# Antibody Fv variants against a ribosomal subunit interface protein

The target is the ribosomal subunit interface protein from Formosa.

Target sequence: MELQFEYVNIPKNNYFEYLAEEHLNPLAKKFPIVIEAKVLFKVENTSVNIDNVCLINLKTKESSIVVEAHETSIEQAIHKTSKSLENELQNTYKNN

Starting Fv, numbered sequentially along each chain: VH: QVQLVQSGAEVKKPGASVKVSCKASGYTFTSYRMHWVRQAPGQGLEWMGYILPSNGYTKYNEKFRGKATMTSDTSASTAYMELSSLRSDDTAVYYCARSELFKFSLDYWGQGTTVTVSS VL: DIVMTQSPSTLSASVGDRVTITCKASQDIRKYLAWYQQKPGKAPKLLISDATSLQSGVPSRFSGSGSGTEFTLTISSLQPDDFATYFCQQTAMSPYTFGQGTKLEIK

Computed backbone of the complex, before any changes:
Amino acid sequence: MELQFEYVNIPKNNYFEYLAEEHLNPLAKKFPIVIEAKVLFKVENTSVNIDNVCLINLKTKESSIVVEAHETSIEQAIHKTSKSLENELQNTYKNN
Amino acid sequence: QVQLVQSGAEVKKPGASVKVSCKASGYTFTSYRMHWVRQAPGQGLEWMGYILPSNGYTKYNEKFRGKATMTSDTSASTAYMELSSLRSDDTAVYYCARSELFKFSLDYWGQGTTVTVSS
Amino acid sequence: DIVMTQSPSTLSASVGDRVTITCKASQDIRKYLAWYQQKPGKAPKLLISDATSLQSGVPSRFSGSGSGTEFTLTISSLQPDDFATYFCQQTAMSPYTFGQGTKLEIK
């Protein structure tokens, strides 16, 4: 599956890309309608909080599925968005 | 052509609530963020938050947490913002505005909804 | 919150002038800055995203520059349609704060 990565307020990180690929490539095998994904990693640093964002725009042959999560780490945000995508794909395509 | 059409002006008394609607057309509603921005009379612009209609995720400016509630109806391509416990300093024009998923600049704006709170 | 400060607050100029509006961020926001034009009674209109990227349908006399904490909007030859209020906005992190505005008036 083709993956594109965008970084906002953080430098490029090959481990985050590896982790996203590890979560997303199995979804493309399970759901052949999946074509590609664009992934945004963002960190918001305030005087009060650090907020870690992962957004995934998953393109299918029919439409796009968009999920976003804000977590205490990028790793957790990747996990949560990947789980949300899996649930959405299962609800939309697996029983049809 | 992208359009954002907002509900009409509202006049409310202190303590009431108001729900502003923003109907989108000319694009795939679930593929963009919808933001809300306010402008008090004669004042600048203030970002209130956004909703991601695809899954209902919301991000609020903490100043408006508890004051504003953002929702959407994907079947109607419509975003909503409800303001609760209205006060006179909530008098403003409220705009909906859209952004691309990977950008946070606001490329299309609704015409604005004037909310007037008077005793 | 990131504070966005515009200067000047009011600018008087004549048709044909080159004008420059400055926006300063209280911390590094890299390229993540947008410029908007607002006329009385109207919604703002996006002119420039990501500091330098001109939006489709915006005249080429508008340009943006800068990165980090200091940004400029330039109008190379002022036209009658350009008299308006201009806002910058940082688009790097929430809350996505605006500058206080610069009113561009006819001299």
């Amino acid at each position: 599956m083709e993956l594109q990565f965008e970084y906002v307020n953080i430098p490029k990180n090959n481990y985050f890309e590896y982790l996203a690929e590890e979560h997303l490539n199995p979804l493309a095998k399970k759901f052949p309608i999946v074509i590609e994904a664009k992934v945004l990693f963002k960190v918001e640093n305030t005087s009060v909080n650090i907020d870690n964002v992962c957004l995934i725009n998953l393109k299918t042959k029919e439409s796009s599925i968009v999920v976003e999560a804000h977590e205490t780490s990028i790793e957790q945000a990747i996990h949560k968005t990947s789980k949300s995508l899996e649930n959405e794909l299962q609800n939309t395509y697996k029983n049809n | 052509q992208v359009q954002l059409v907002q509900s009409g002006a509202e006049v409310k008394k202190p303590g009431a609530s108001v729900k502003v609607s923003c109907k989108a057309s000319g694009y795939t509603f679930t593929s963009y963020r919808m933001h809300w921005v306010r402008q008090a009379p004669g004042q600048g612009l203030e970002w209130m938050g956004y909703i991601l209609p695809s899954n209902g995720y919301t991000k609020y400016n903490e100043k408006f947490r508890g004051k504003a509630t953002m929702t959407s109806d994907t079947s109607a391509s419509t975003a909503y913002m409800e303001l609760s416990s209205l006060r006179s300093d909530d008098t403003a024009v409220y705009y909906c505005a859209r952004s691309e998923l990977f950008k946070f600049s606001l490329d299309y704006w609704g015409q604005g909804t004037t909310v007037t709170v008077s005793s | 919150d990131i504070v966005m400060t515009q200067s000047p607050s009011t600018l008087s100029a004549s048709v044909g002038d080159r004008v420059t509006i400055t926006c300063k961020a209280s911390q590094d926001i890299r390229k993540y800055l947008a410029w908007y034009q607002q006329k009385p009674g109207k919604a703002p209109k996006l002119l420039i995203s990501d500091a330098t990227s001109l939006q489709s349908g915006v005249p080429s006399r508008f340009s943006g520059s800068g990165s980090g904490t200091e940004f400029t909007l330039t109008i190379s030859s002022l036209q009658p349609d350009d008299f308006a209020t201009y806002f910058c906005q940082q688009t790097a992190m929430s809350p996505y704060t605006f500058g206080q505005g610069t009113k561009l008036e006819i001299k």

All structures and outcomes here are computed predictions, and none has been tested experimentally.

## Isoleucine in place of light Met93

Light Met93 lies against target Glu44 and Asn45 in the starting design. Isoleucine here is computed to be favorable, and this design becomes the incumbent. Ile93 keeps only the Glu44 contact, so the contacts do not explain the gain.

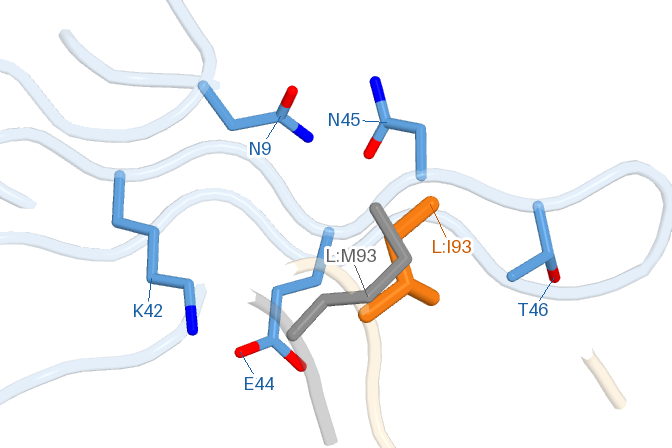
Isoleucine (orange) in place of light Met93 (gray), with target Asn9, Lys42, Glu44, Asn45 and Thr46 in blue. Here and below, any dashes link polar atoms that lie close in one sampled model; a bond that most other predictions lack is treated as absent in the text.

## Tryptophan in place of light Tyr96

Light Tyr96 hydrogen-bonds to target Lys42 and Glu44. The tryptophan design is far inferior by the score and is dropped. No reliable binding arrangement emerges, perhaps because the larger ring lacks the hydroxyl suited to this charged pair.

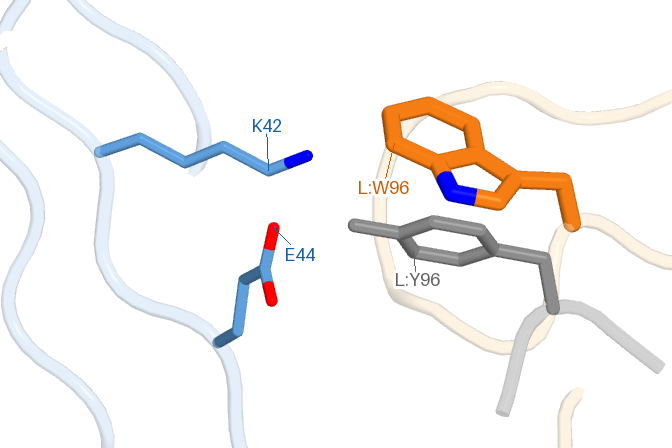
Tryptophan in place of light Tyr96, with target Lys42 and Glu44.

## Aspartate in place of heavy Asn55

Heavy Asn55 only grazes target Val67 and Glu68. Aspartate is computed to be unfavorable, and the incumbent stands. Asp55 hydrogen-bonds to the Glu68 backbone, while light Ile93 loses contact with target Glu44. A negative charge beside Glu68 may cost more than the bond returns.

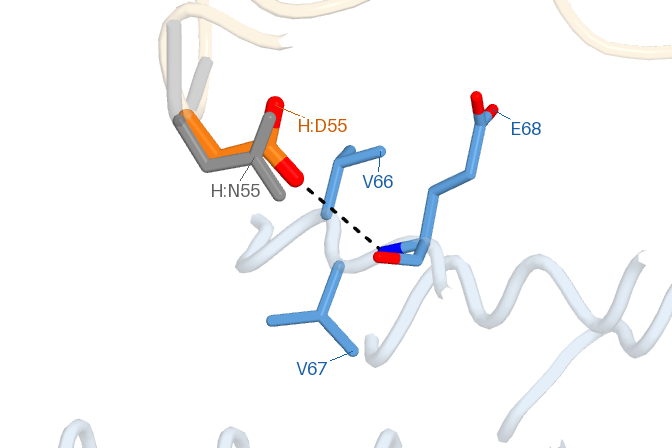
Aspartate in place of heavy Asn55, with target Val66, Val67 and Glu68.

## Leucine in place of heavy Phe104

Heavy Phe104 rests against target Lys42. With leucine, the design is far inferior by the score, so phenylalanine stays. The Fv cannot be placed with confidence, which suggests that a flat aromatic face supports the lysine better than a branched side chain.

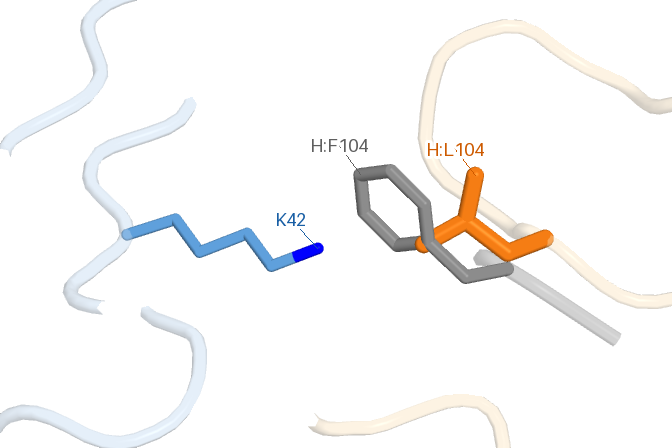
Leucine in place of heavy Phe104, with target Lys42.

## Arginine in place of light Tyr96

This edit puts a positive charge where light Tyr96 bonds to target Lys42 and Glu44. It is computed to be strongly unfavorable and is discarded. The binding geometry is uncertain. Arginine could pair with Glu44, but it lacks the ring and may repel Lys42.

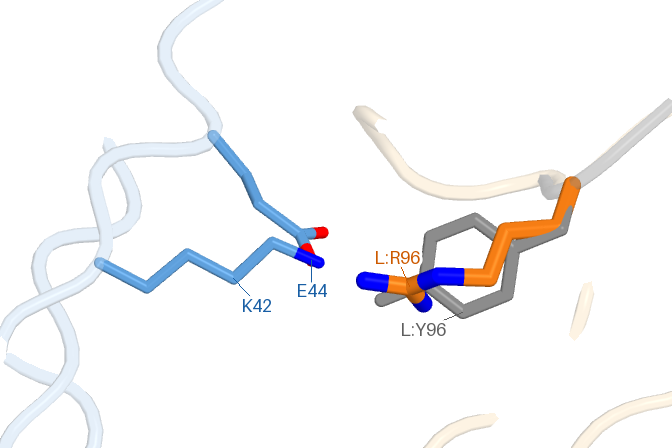
Arginine in place of light Tyr96, overlaid on the earlier design's pose, with target Lys42 and Glu44.

## Alanine in place of light Tyr96

Alanine removes the ring and hydroxyl with which light Tyr96 meets target Lys42 and Glu44. By the score, this design is far inferior to the incumbent, which stays. No dependable pose results. Since small and large replacements fare alike, the site probably needs tyrosine's particular reach and hydrogen bonding.

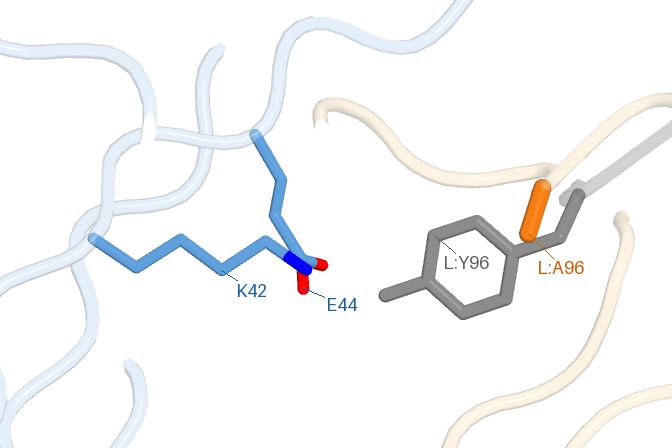
Alanine in place of light Tyr96, with target Lys42 and Glu44.

## Asparagine in place of light Ile93

Light Ile93 sits against target Glu44. The asparagine design is superior by the score and becomes the incumbent. Asn93 hydrogen-bonds to target Asn9 and the Asn45 backbone, so an amide plausibly suits this polar patch. Elsewhere, heavy Asn55 bonds to the target Glu68 backbone, heavy Lys59 forms a salt bridge with target Glu44, and heavy Glu62 meets target Val48.

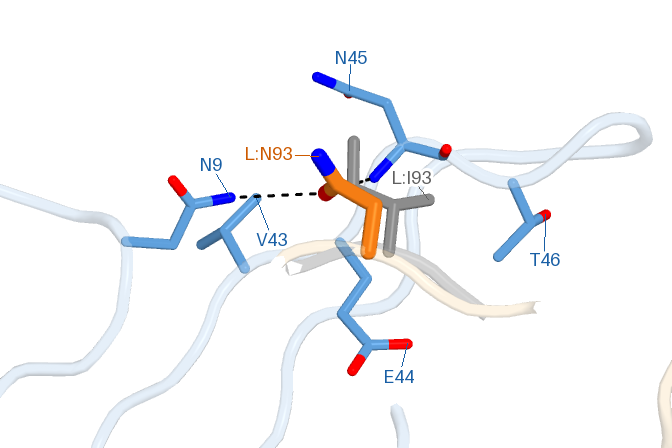
Asparagine in place of light Ile93, with target Asn9 and Val43 through Thr46.

## Valine in place of heavy Arg33

Heavy Arg33 forms a salt bridge with target Glu68. Valine is computed to be highly unfavorable, and arginine is retained. The complex has no well-defined arrangement, likely because a short, neutral side chain cannot reach or balance the carboxylate.

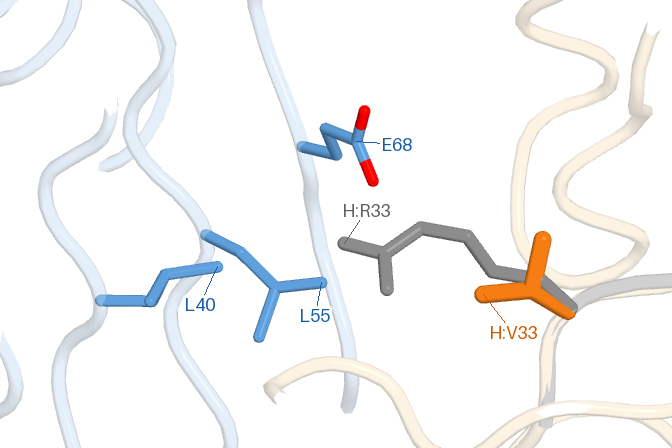
Valine in place of heavy Arg33, overlaid on the earlier design's pose, with target Leu40, Leu55 and Glu68.

## Histidine in place of light Ser94

Light Ser94 hydrogen-bonds to target Glu44 through both backbone and side chain. Histidine is about equal by the score, and serine stays. His94 preserves these bonds and adds packing against target Glu44, Thr46 and Asp51. The recently gained contacts of heavy Asn55, Lys59 and Glu62 disappear, possibly cancelling the benefit.

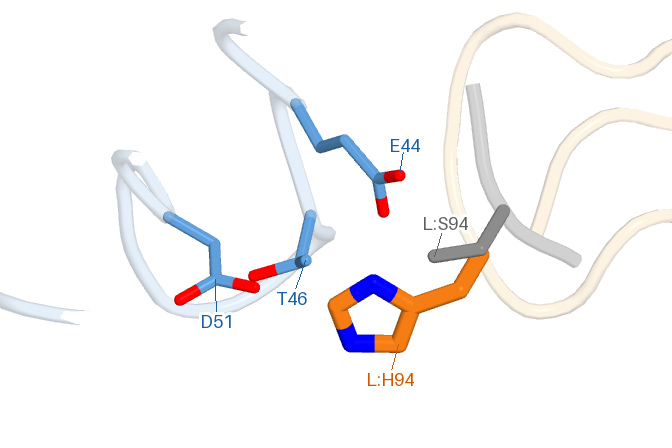
Histidine in place of light Ser94, with target Glu44, Thr46 and Asp51.

## Glutamine in place of heavy Asn55

In the incumbent, heavy Asn55 hydrogen-bonds to the target Glu68 backbone. Glutamine is computed to be favorable and is carried forward. It keeps that bond and settles against target Val67 and Glu68, while light Tyr32 gains contacts with target Asn9. The longer amide probably improves the fit without the charge of aspartate.

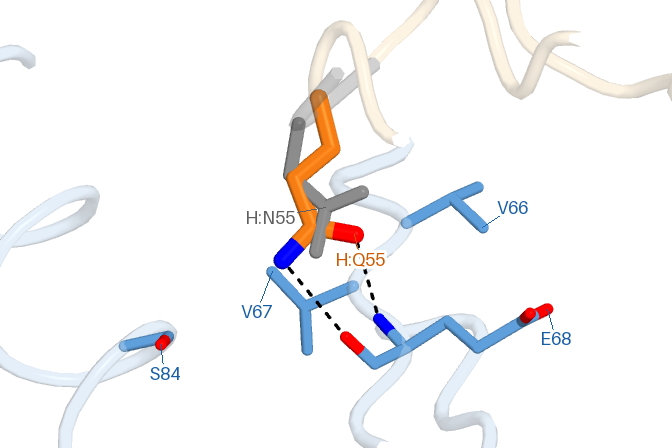
Glutamine in place of heavy Asn55, with target Val66, Val67, Glu68 and Ser84.

## Valine in place of heavy Leu101

Heavy Leu101 covers target Leu55, Asn57 and Val66. Valine is computed to be roughly neutral and is not adopted. Val101 retains the Leu55 and Val66 contacts, and heavy Phe102 takes over Asn57, which may explain why the smaller residue is tolerated.

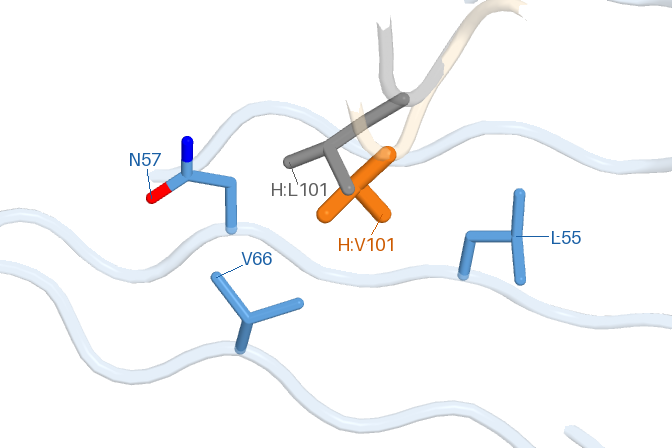
Valine in place of heavy Leu101, with target Leu55, Asn57 and Val66.

## Arginine in place of heavy Leu52

Heavy Leu52 lies against target Val66 and Glu68. Arginine makes the design far inferior by the score, leaving the incumbent unchanged. No trustworthy pose is found. Despite the nearby glutamate, a long, charged side chain probably fits poorly against nonpolar Val66.

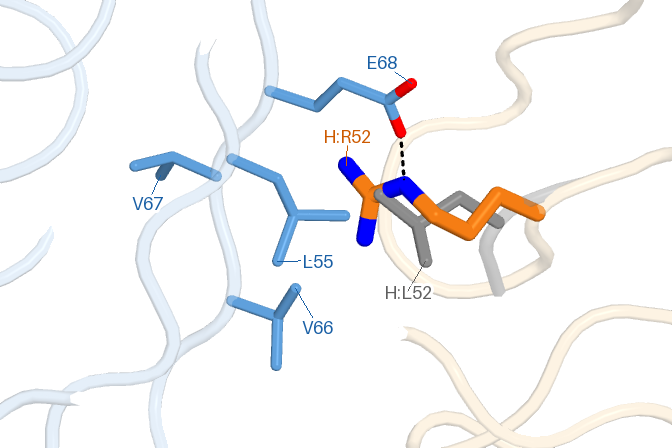
Arginine in place of heavy Leu52, with target Leu55, Val66, Val67 and Glu68.

## Asparagine in place of heavy Ser31, leucine in place of light Ala92, isoleucine in place of light Asn93

Heavy Ser31 has no persistent target contact, and light Ala92 brushes target Asn9 and Lys42 through Glu44. Light Asn93 touches target Glu44 and Asn45 and bonds to the Asn45 backbone. Together the edits are computed to be favorable, and all three enter the incumbent.

Heavy Asn31 skims target Ser64 and Val66. Light Leu92 rests on target Asn9 and bonds through its backbone to Lys42, while light Ile93 touches only target Glu44. Light Arg30 gains a hydrogen bond to target Asn9 as light Tyr32 loses contact with it. No edit can be credited alone. Because asparagine outperforms isoleucine at light 93 as a single edit, the other two may be offsetting a cost there.

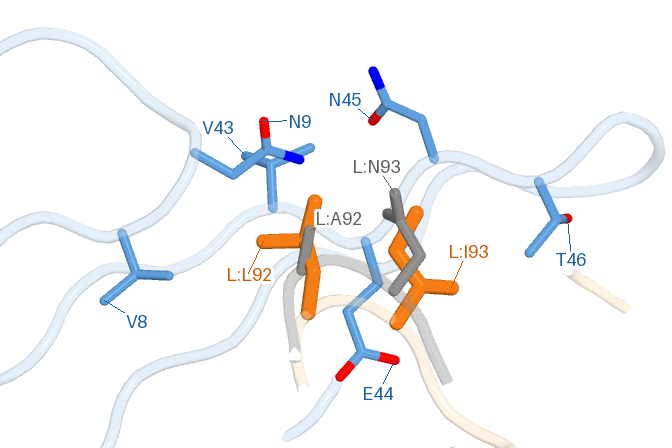
Isoleucine in place of light Asn93 and leucine in place of light Ala92, with target Val8, Asn9 and Val43 through Thr46.

## Leucine in place of heavy Thr30, aspartate in place of heavy Phe102, phenylalanine in place of light Tyr96

Heavy Thr30 just reaches target Val66, and heavy Phe102 spans target Glu6, Lys38, Val39, Leu40 and Leu55. Light Tyr96 bonds to target Lys42 and Glu44. The combination is far inferior by the score and is set aside.

The Fv shifts on the target. Heavy Asp102 bonds to target Asn57, but heavy Leu30 and light Phe96 make no lasting contact, and heavy Tyr50 and Ser54 lose their bonds to target Glu68 and Val66. Losing the Phe102 ring and losing the Tyr96 hydroxyl are both plausible causes, which this design cannot separate.

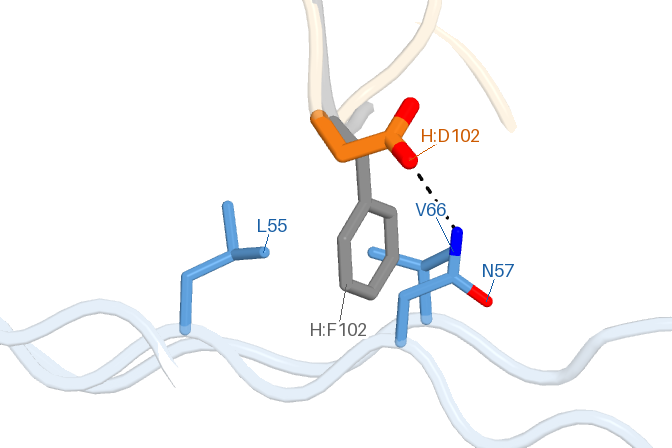
Aspartate in place of heavy Phe102, with the old binder overlaid on the new pose beside target Leu55, Asn57 and Val66.

## Serine in place of light Arg30

Light Arg30 lies against target Asn9 and hydrogen-bonds to it. The serine design is superior by the score and becomes the incumbent. Ser30 has no consistent target contact, so the contacts leave this gain unexplained.

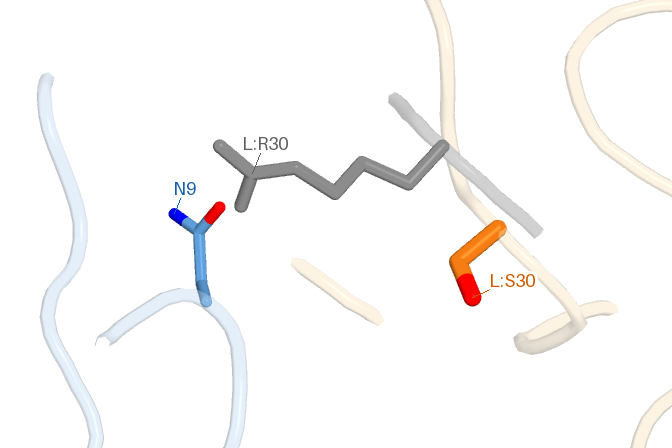
Serine in place of light Arg30, with target Asn9.

## The best design and what the predictions favor

Best design: VH: QVQLVQSGAEVKKPGASVKVSCKASGYTFTNYRMHWVRQAPGQGLEWMGYILPSQGYTKYNEKFRGKATMTSDTSASTAYMELSSLRSDDTAVYYCARSELFKFSLDYWGQGTTVTVSS VL: DIVMTQSPSTLSASVGDRVTITCKASQDISKYLAWYQQKPGKAPKLLISDATSLQSGVPSRFSGSGSGTEFTLTISSLQPDDFATYFCQQTLISPYTFGQGTKLEIK

This design carries heavy Asn31 and Gln55 with light Ser30, Leu92 and Ile93. It is far superior to the start by the score, and its interface is predicted with confidence.

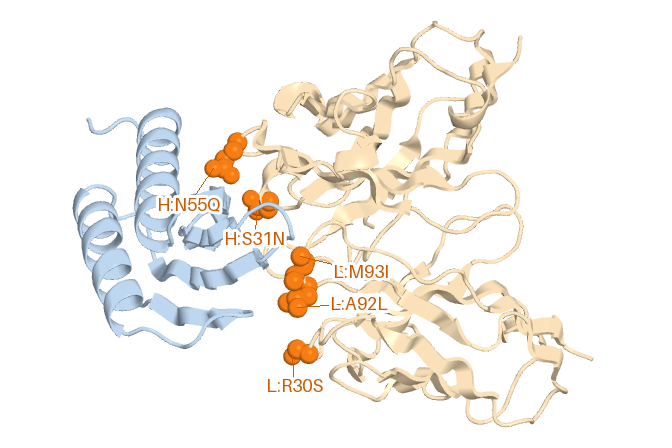
The whole final complex, with the target pale blue, the binder pale orange and side chains that differ from the start as orange spheres.

Around target Val66 to Glu68, the predictions favor a heavy chain with positively charged Arg33, nonpolar Leu52 and a long neutral amide at position 55. Target Leu55 and its neighbors suit an aliphatic residue at heavy 101, either leucine or valine, and probably the ring of heavy Phe102, although that is never edited alone. Heavy 104 favors phenylalanine over leucine, even though it is not among the final design's main contacts.

At target Lys42 and Glu44, the predictions favor tyrosine at light 96, with a hydrogen-bonding serine or histidine at light 94. Light 93 accepts isoleucine or asparagine, and light 30 favors serine over arginine. Heavy Asn31 and light Leu92 have support only in combination. The edits to avoid are replacing light Tyr96, removing the charge of heavy Arg33 or the rings of heavy Phe102 and Phe104, and placing arginine at heavy 52 or aspartate at heavy 55.